Mutating a helical minibinder against a Porphyromonas FHA domain protein

The starting design was a 65-residue minibinder with three helices, two of which lay against the target, an FHA domain protein from Porphyromonas. All structures and binding changes described here were computed, with nothing measured at the bench.

Target sequence (possibly one domain of the protein): MKRVFCPKCDGAITISRETLSQASPNGSLSLLCPHCCHQLRIRLVSKSDNSHNHKTEQEEQELAQELDRSRGYIVVLENIFGYRQEFALREGDNGIGRRNKDSVVDIAVLTGDPSMGRHHCILRVTPKKDGSFLYSIADDDSLVGTFVGGRLLDKKEWCRLNDGDVITMGATSAILYTSDHKDTESEEKN

Starting binder: NEEIKELYEEVEKLLKKLKKAKNKEEKKKILRKSYIKGRFKFMKSSRKIRVLFFRLYGEIILMVQ

The target site consisted mostly of loops. On binder helix 2, Lys28 and Arg32 rested on target Leu143, Tyr35 on Val144, Ile36 on Leu152, and Arg39 and Phe40 on Phe147. This helix also made hydrogen bonds to the target backbone, from Arg32 to Ser142 and Leu143, and from Tyr35 and Arg39 to Gly170.

On binder helix 3, Val51 and Arg55 met target Ile80, while Phe54 lay against Phe81, Gly170 and Ala171. Further along, binder Ile61 touched target Pro114, Ser115 and Leu143, and binder Leu62 joined it on Pro114. Each mutant was built on the best design up to that point, called the working design.

1. Phe54Tyr added a hydroxyl to the helix 3 ring that touched target Phe81, Gly170 and Ala171. The mutant was predicted to bind better and became the working design. The tyrosine kept Phe81 and Ala171 but no longer touched Gly170. No hydrogen bond to the target appeared, so the contacts did not explain the gain, although a polar tip may suit a partly exposed ring.

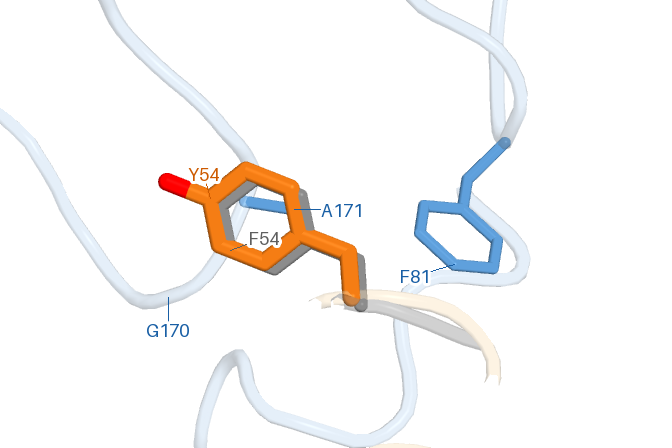
Phe54Tyr beside target Phe81, Gly170 and Ala171, with the old side chain in gray, the new one in orange and target residues in blue. Each close-up shows one of several predicted models, with close polar atoms joined by dashes; the text counts only contacts that most of the models share.

2. Tyr8Arg/Leu31Ile changed a helix 1 tyrosine with no lasting target contact and a helix 2 leucine that grazed target Leu143. The modelled interaction got stronger, and both mutations were kept. Arg8 stayed off the target, and Ile31 still only brushed Leu143. An effect on the binder's own packing or surface charge was possible, but the contacts showed no cause and neither mutation could be credited alone.

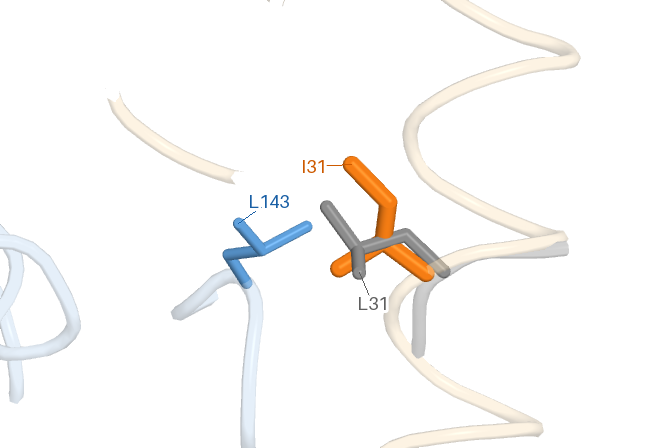
Leu31Ile next to target Leu143.

3. Val51Asn put a polar amide in place of a helix 3 valine that leaned on target Ile80. This was predicted to be advantageous and was carried forward. Asn51 leaned on the same isoleucine, leaving no obvious explanation. Perhaps an amide, which can touch a neighbour while staying hydrated, suited this edge of the site.

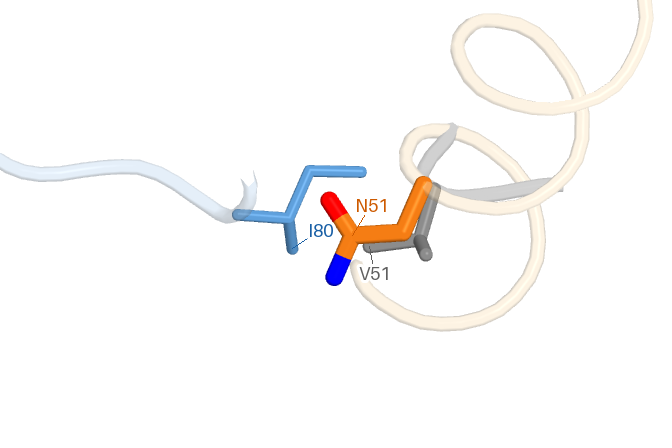
Val51Asn alongside target Ile80.

4. Lys28Val/Ile36Met altered helix 2, where the lysine lay against target Leu143 and the isoleucine against Leu152. Predicted binding was far worse, and the pair was dropped. The mutant could not be placed reliably on the target, so its contacts were unknown. Valine lacks lysine's reach and charge and is less at home in a helix, while methionine is more flexible than isoleucine. Either change could have contributed.

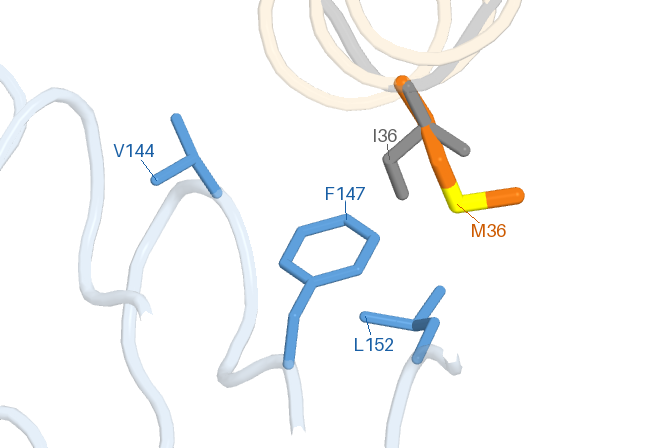
Ile36Met overlaid on the earlier design's pose, with target Val144, Phe147 and Leu152.

5. Tyr35Gly removed a helix 2 side chain that by then touched target Ser115, Val144 and Gly170 and hydrogen bonded to the Gly170 backbone. The mutation was predicted to be severely damaging, so Tyr35 stayed. No dependable binding arrangement emerged. Losing the ring probably left a gap between these target loops, and glycine may also have loosened the helix that presented so much of the interface.

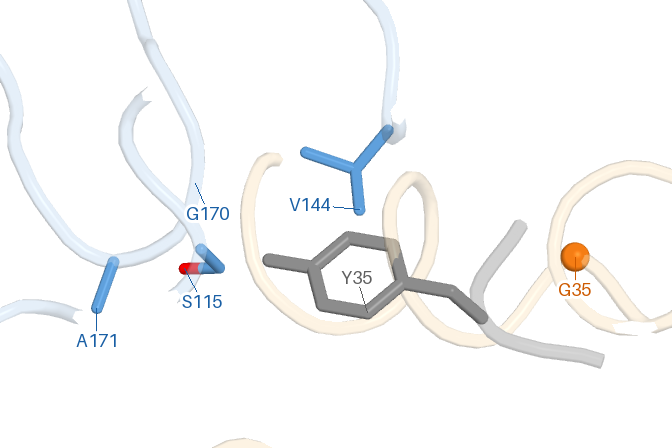
Tyr35Gly superimposed on the earlier design's pose, among target Ser115, Val144, Gly170 and Ala171.

6. Arg39Tyr/Leu62Arg replaced a helix 2 arginine, then resting on target Phe147 and Thr168, and a helix 3 leucine on target Pro114. The mutant was predicted to bind better, and both mutations entered the working design. Tyr39 touched only Phe147, Arg62 kept Pro114, and binder Tyr54 lost its contact with target Phe81. Ring-against-ring packing may have suited Phe147, while arginine's long stem could cover the proline and leave its charge in water. Their separate contributions were not resolved.

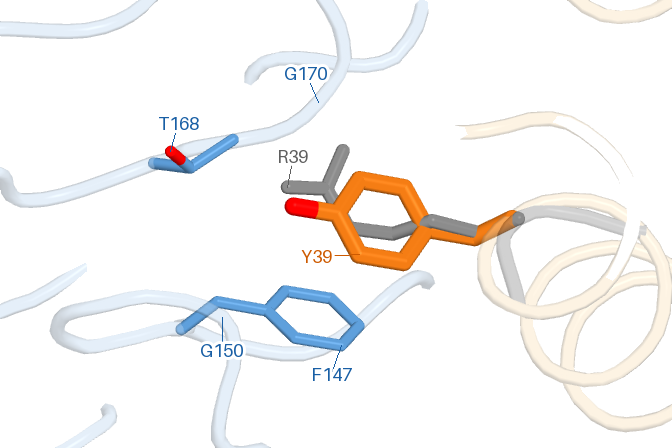
Arg39Tyr with target Phe147, Gly150, Thr168 and Gly170.

7. Met43Arg placed a charge at a binder loop position that had no persistent contact with the target. The modelled interaction was about as strong as before, and the working design kept methionine. Arg43 just reached target Gly150, probably too glancing a contact to matter.

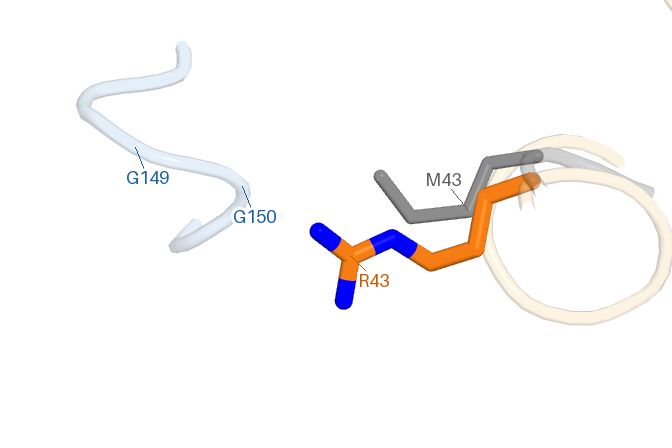
Met43Arg near target Gly149 and Gly150.

8. Arg32Ala/Ile61Phe changed both interface helices. The arginine had lain on target Leu143 and hydrogen bonded to the backbone of Ser142 and Leu143, while the isoleucine had touched Pro114, Ser115 and Leu143. The modelled interaction became much weaker, and neither mutation was kept. Ala32 still touched Leu143, but the hydrogen bonds were gone. Phe61 held the isoleucine's partners and added target Val144, and binder Tyr39 picked up target Thr168. The lost bonds were a plausible cause, since arginine is a good donor to exposed loop carbonyls, but crowding by the larger Phe61 could not be excluded.

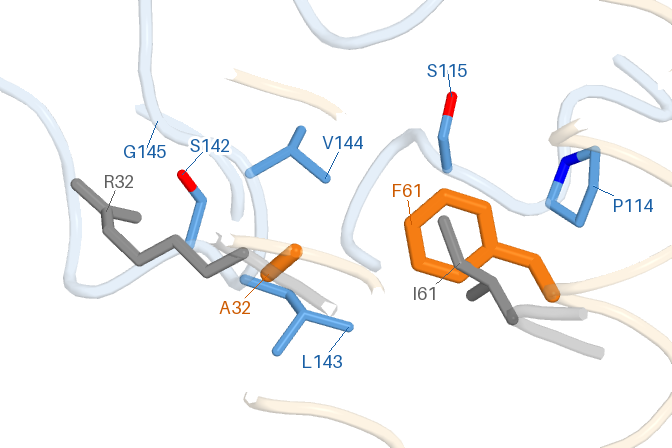
Arg32Ala/Ile61Phe with target Pro114, Ser115 and the stretch from Ser142 to Gly145.

9. Tyr35Trp enlarged the ring that sat against target Ser115, Val144 and Gly170 and bonded to the Gly170 backbone. It was predicted to be tolerated, with no clear gain, and was not adopted. Trp35 covered the same residues without the hydrogen bond. Set beside the glycine result, this suggested that filling the space mattered more than the hydroxyl, or that the broader ring made up for its loss.

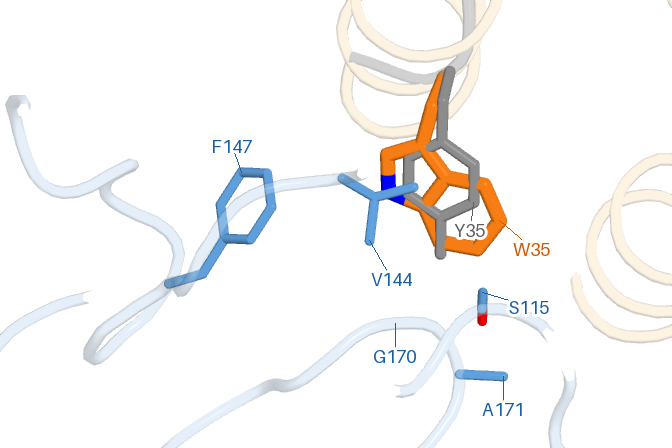
Tyr35Trp among target Ser115, Val144, Phe147, Gly170 and Ala171.

10. Glu6Gln removed a negative charge from helix 1, at a position with no regular target partner. Predicted binding hardly moved, and Glu6 remained. The glutamine found no partner either, as might be expected for a similarly sized residue away from the binding face.

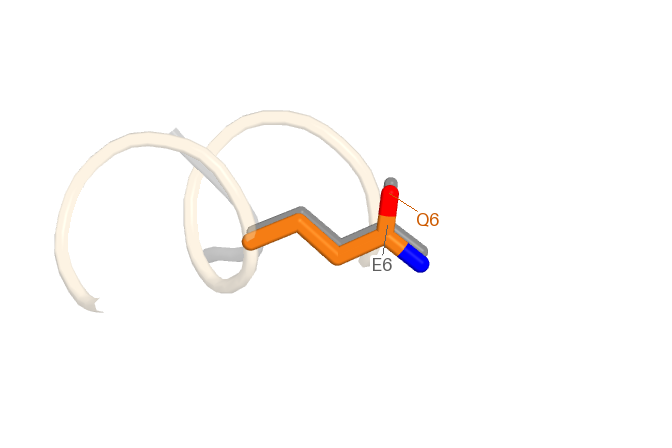
Glu6Gln, with no target residue near enough to draw.

11. Lys28Tyr put an aromatic ring where the helix 2 lysine lay along target Leu143. This mutant was predicted to bind worse and was set aside. Tyr28 still touched Leu143, but on helix 3, binder Arg62 lost target Pro114. The bulky ring may have shifted how the binder sat, or the lysine's charge and flexibility may have been useful in themselves.

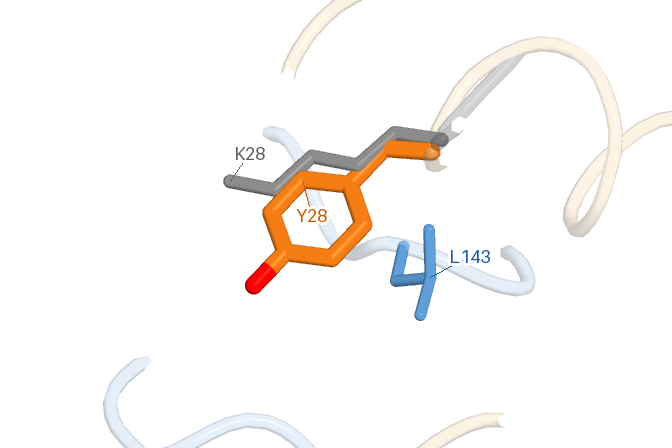
Lys28Tyr beside target Leu143.

12. Tyr35Trp/Gly58Ala swapped the tyrosine on target Ser115, Val144 and Gly170 and added a methyl group to a helix 3 glycine that skimmed target Pro114. There was no appreciable change in predicted binding, so the working design stood. Trp35 again kept the packing without the Gly170 hydrogen bond, and Ala58 settled against target Phe81 and Pro114. Binder Tyr39 also reached target Thr168, and binder Arg62 bonded to the backbone of target Gly112. These additions apparently contributed little overall.

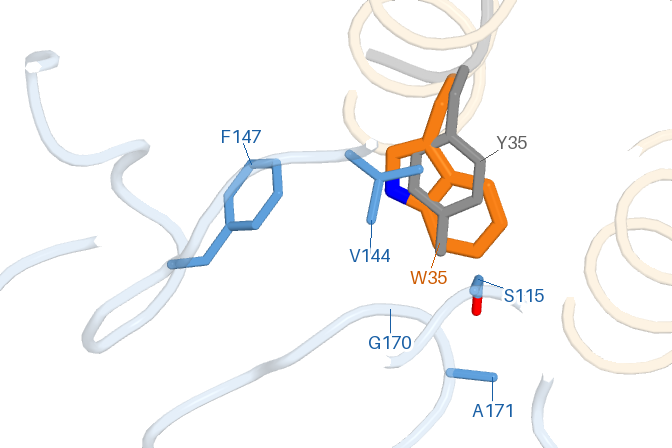
Tyr35Trp in the Tyr35Trp/Gly58Ala mutant, with target Ser115, Val144, Phe147, Gly170 and Ala171.

13. Lys19Glu/Tyr35Trp reversed a charge on helix 1, outside the interface, and replaced the tyrosine lying on target Ser115, Val144 and Gly170. The pair was predicted to be neutral and was not taken forward. Glu19 made no stable target contact, and Trp35 packed as it had on its own, again without the hydrogen bond. Since tryptophan alone had also been neutral, the charge at position 19 seemed unimportant.

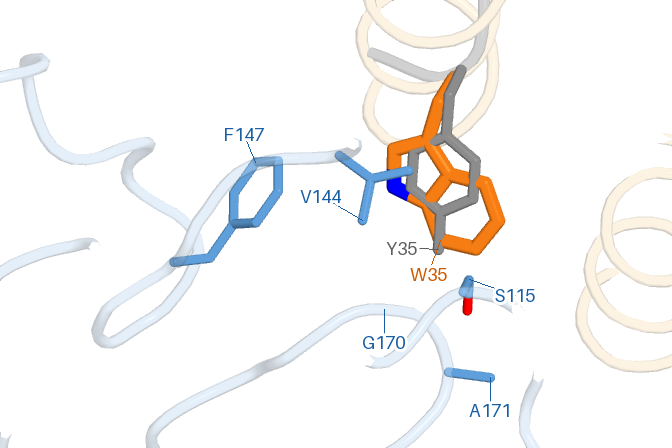
Tyr35Trp in the Lys19Glu/Tyr35Trp mutant, near target Ser115, Val144, Phe147, Gly170 and Ala171.

14. Tyr35Trp/Arg55Leu combined the same ring swap at target Ser115, Val144 and Gly170 with a hydrophobic replacement for the helix 3 arginine on target Ile80. The modelled interaction stayed level, and neither mutation was retained. Trp35 once more kept the packing and gave up the hydrogen bond. Leu55 touched target Phe81 as well as Ile80, and binder Arg32 gained contact with target Val144. Arginine's hydrocarbon stem may already have supplied what Ile80 needed.

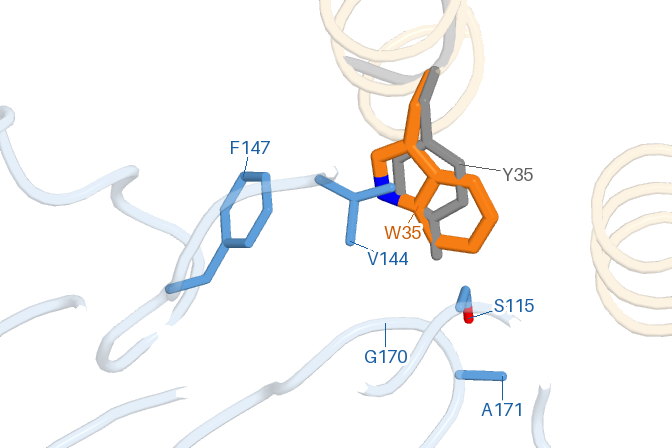
Tyr35Trp with target Ser115, Val144, Phe147, Gly170 and Ala171, the old binder overlaid on the new pose.

15. Gly58Ala, this time alone, changed the helix 3 glycine that lightly touched target Pro114. The mutant was predicted to bind about equally well, and Gly58 stayed. Ala58 met target Phe81 and Pro114, and the bond from binder Arg62 to the target Gly112 backbone reappeared. The alanine was therefore enough to produce those contacts, but they seemed too peripheral to shift the prediction.

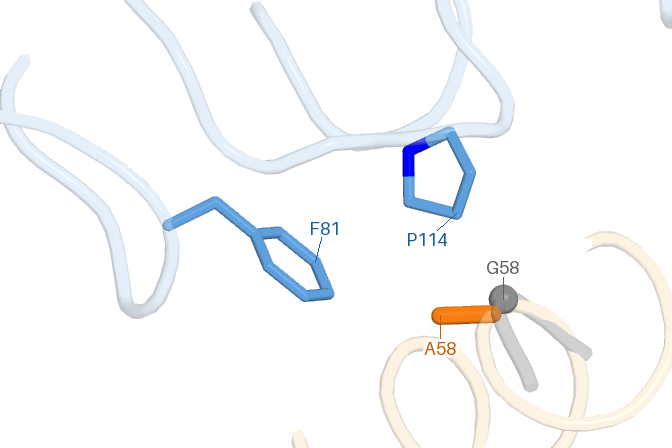
Gly58Ala with target Phe81 and Pro114.

16. Tyr39Asn exchanged the helix 2 ring resting on target Phe147 for a short amide. The modelled interaction got weaker, so the tyrosine was retained. Asn39 scarcely reached Phe147, and binder Tyr35 switched its hydrogen bond from the target Gly170 backbone to Ser115. Uncovering Phe147 was the likelier cause, given that the Trp35 mutants had done without the Gly170 bond at no clear cost.

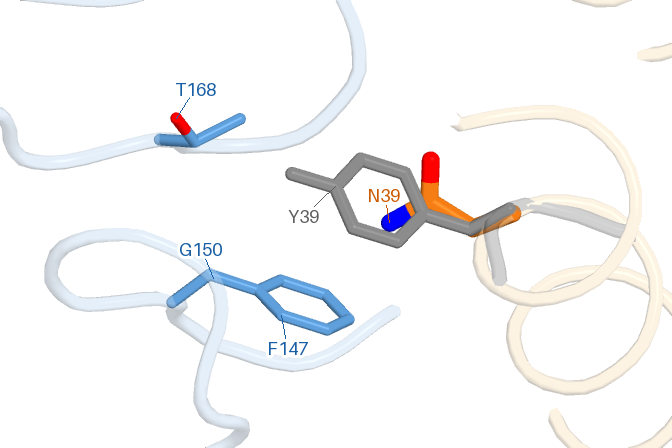
Tyr39Asn near target Phe147, Gly150 and Thr168.

17. Lys44His changed a binder loop residue that did not consistently touch the target. It was predicted to make little difference and was left out. His44 also stayed clear of the target, which probably explained the indifference.

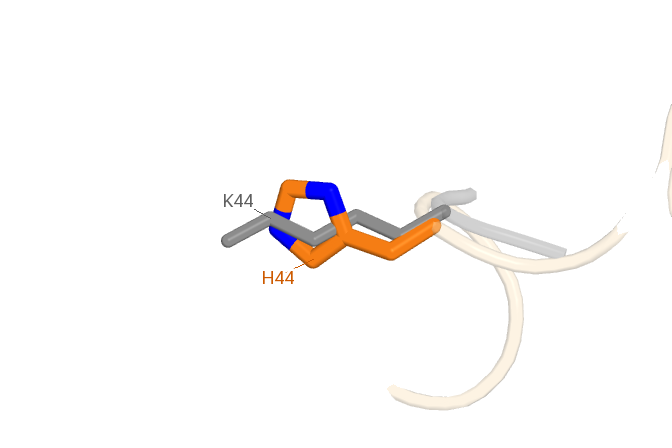
Lys44His, with no target residue within drawing range.

The best design overall was the one reached with mutant 6, carrying Tyr8Arg/Leu31Ile/Arg39Tyr/Val51Asn/Phe54Tyr/Leu62Arg. It was predicted to bind far better than the starting design, and its interface was modelled with confidence.

Final binder: NEEIKELREEVEKLLKKLKKAKNKEEKKKIIRKSYIKGYFKFMKSSRKIRNLFYRLYGEIIRMVQ

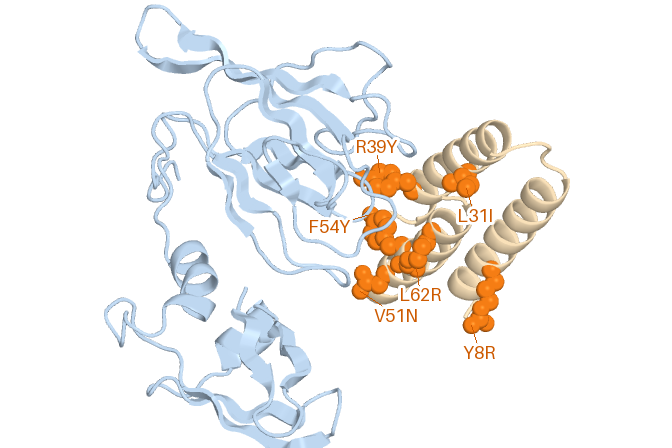
The whole final complex, with the target in pale blue, the binder in pale orange and side chains that differ from the start as orange spheres.

For a binder to this target, the predictions favored a helix 2 that covered the exposed hydrophobic residues Leu143, Val144 and Phe147. That called for a large aromatic at binder position 35, where tyrosine and tryptophan served equally, and a side chain at 39 long enough to cover Phe147, with tyrosine preferred over asparagine. Around target Leu143, they favored keeping binder Lys28 and the backbone-bonding Arg32. The evidence for Arg32, like that for the isoleucines at 36 and 61, came only from double mutants.

On helix 3, the predictions favored asparagine at 51 and tyrosine at 54, while arginine at 62 was tested only together with Tyr39. Positions 55 and 58 accepted more hydrophobic residues, and the loop positions and helix 1 positions 6 and 19 tolerated changes of charge, all without predicted benefit. The changes to avoid were glycine at 35, a short polar residue at 39, a bulky ring at 28, and the pairs Lys28Val/Ile36Met and Arg32Ala/Ile61Phe. Extra contacts alone were a poor guide, since several mutants gained them without being predicted to bind any better.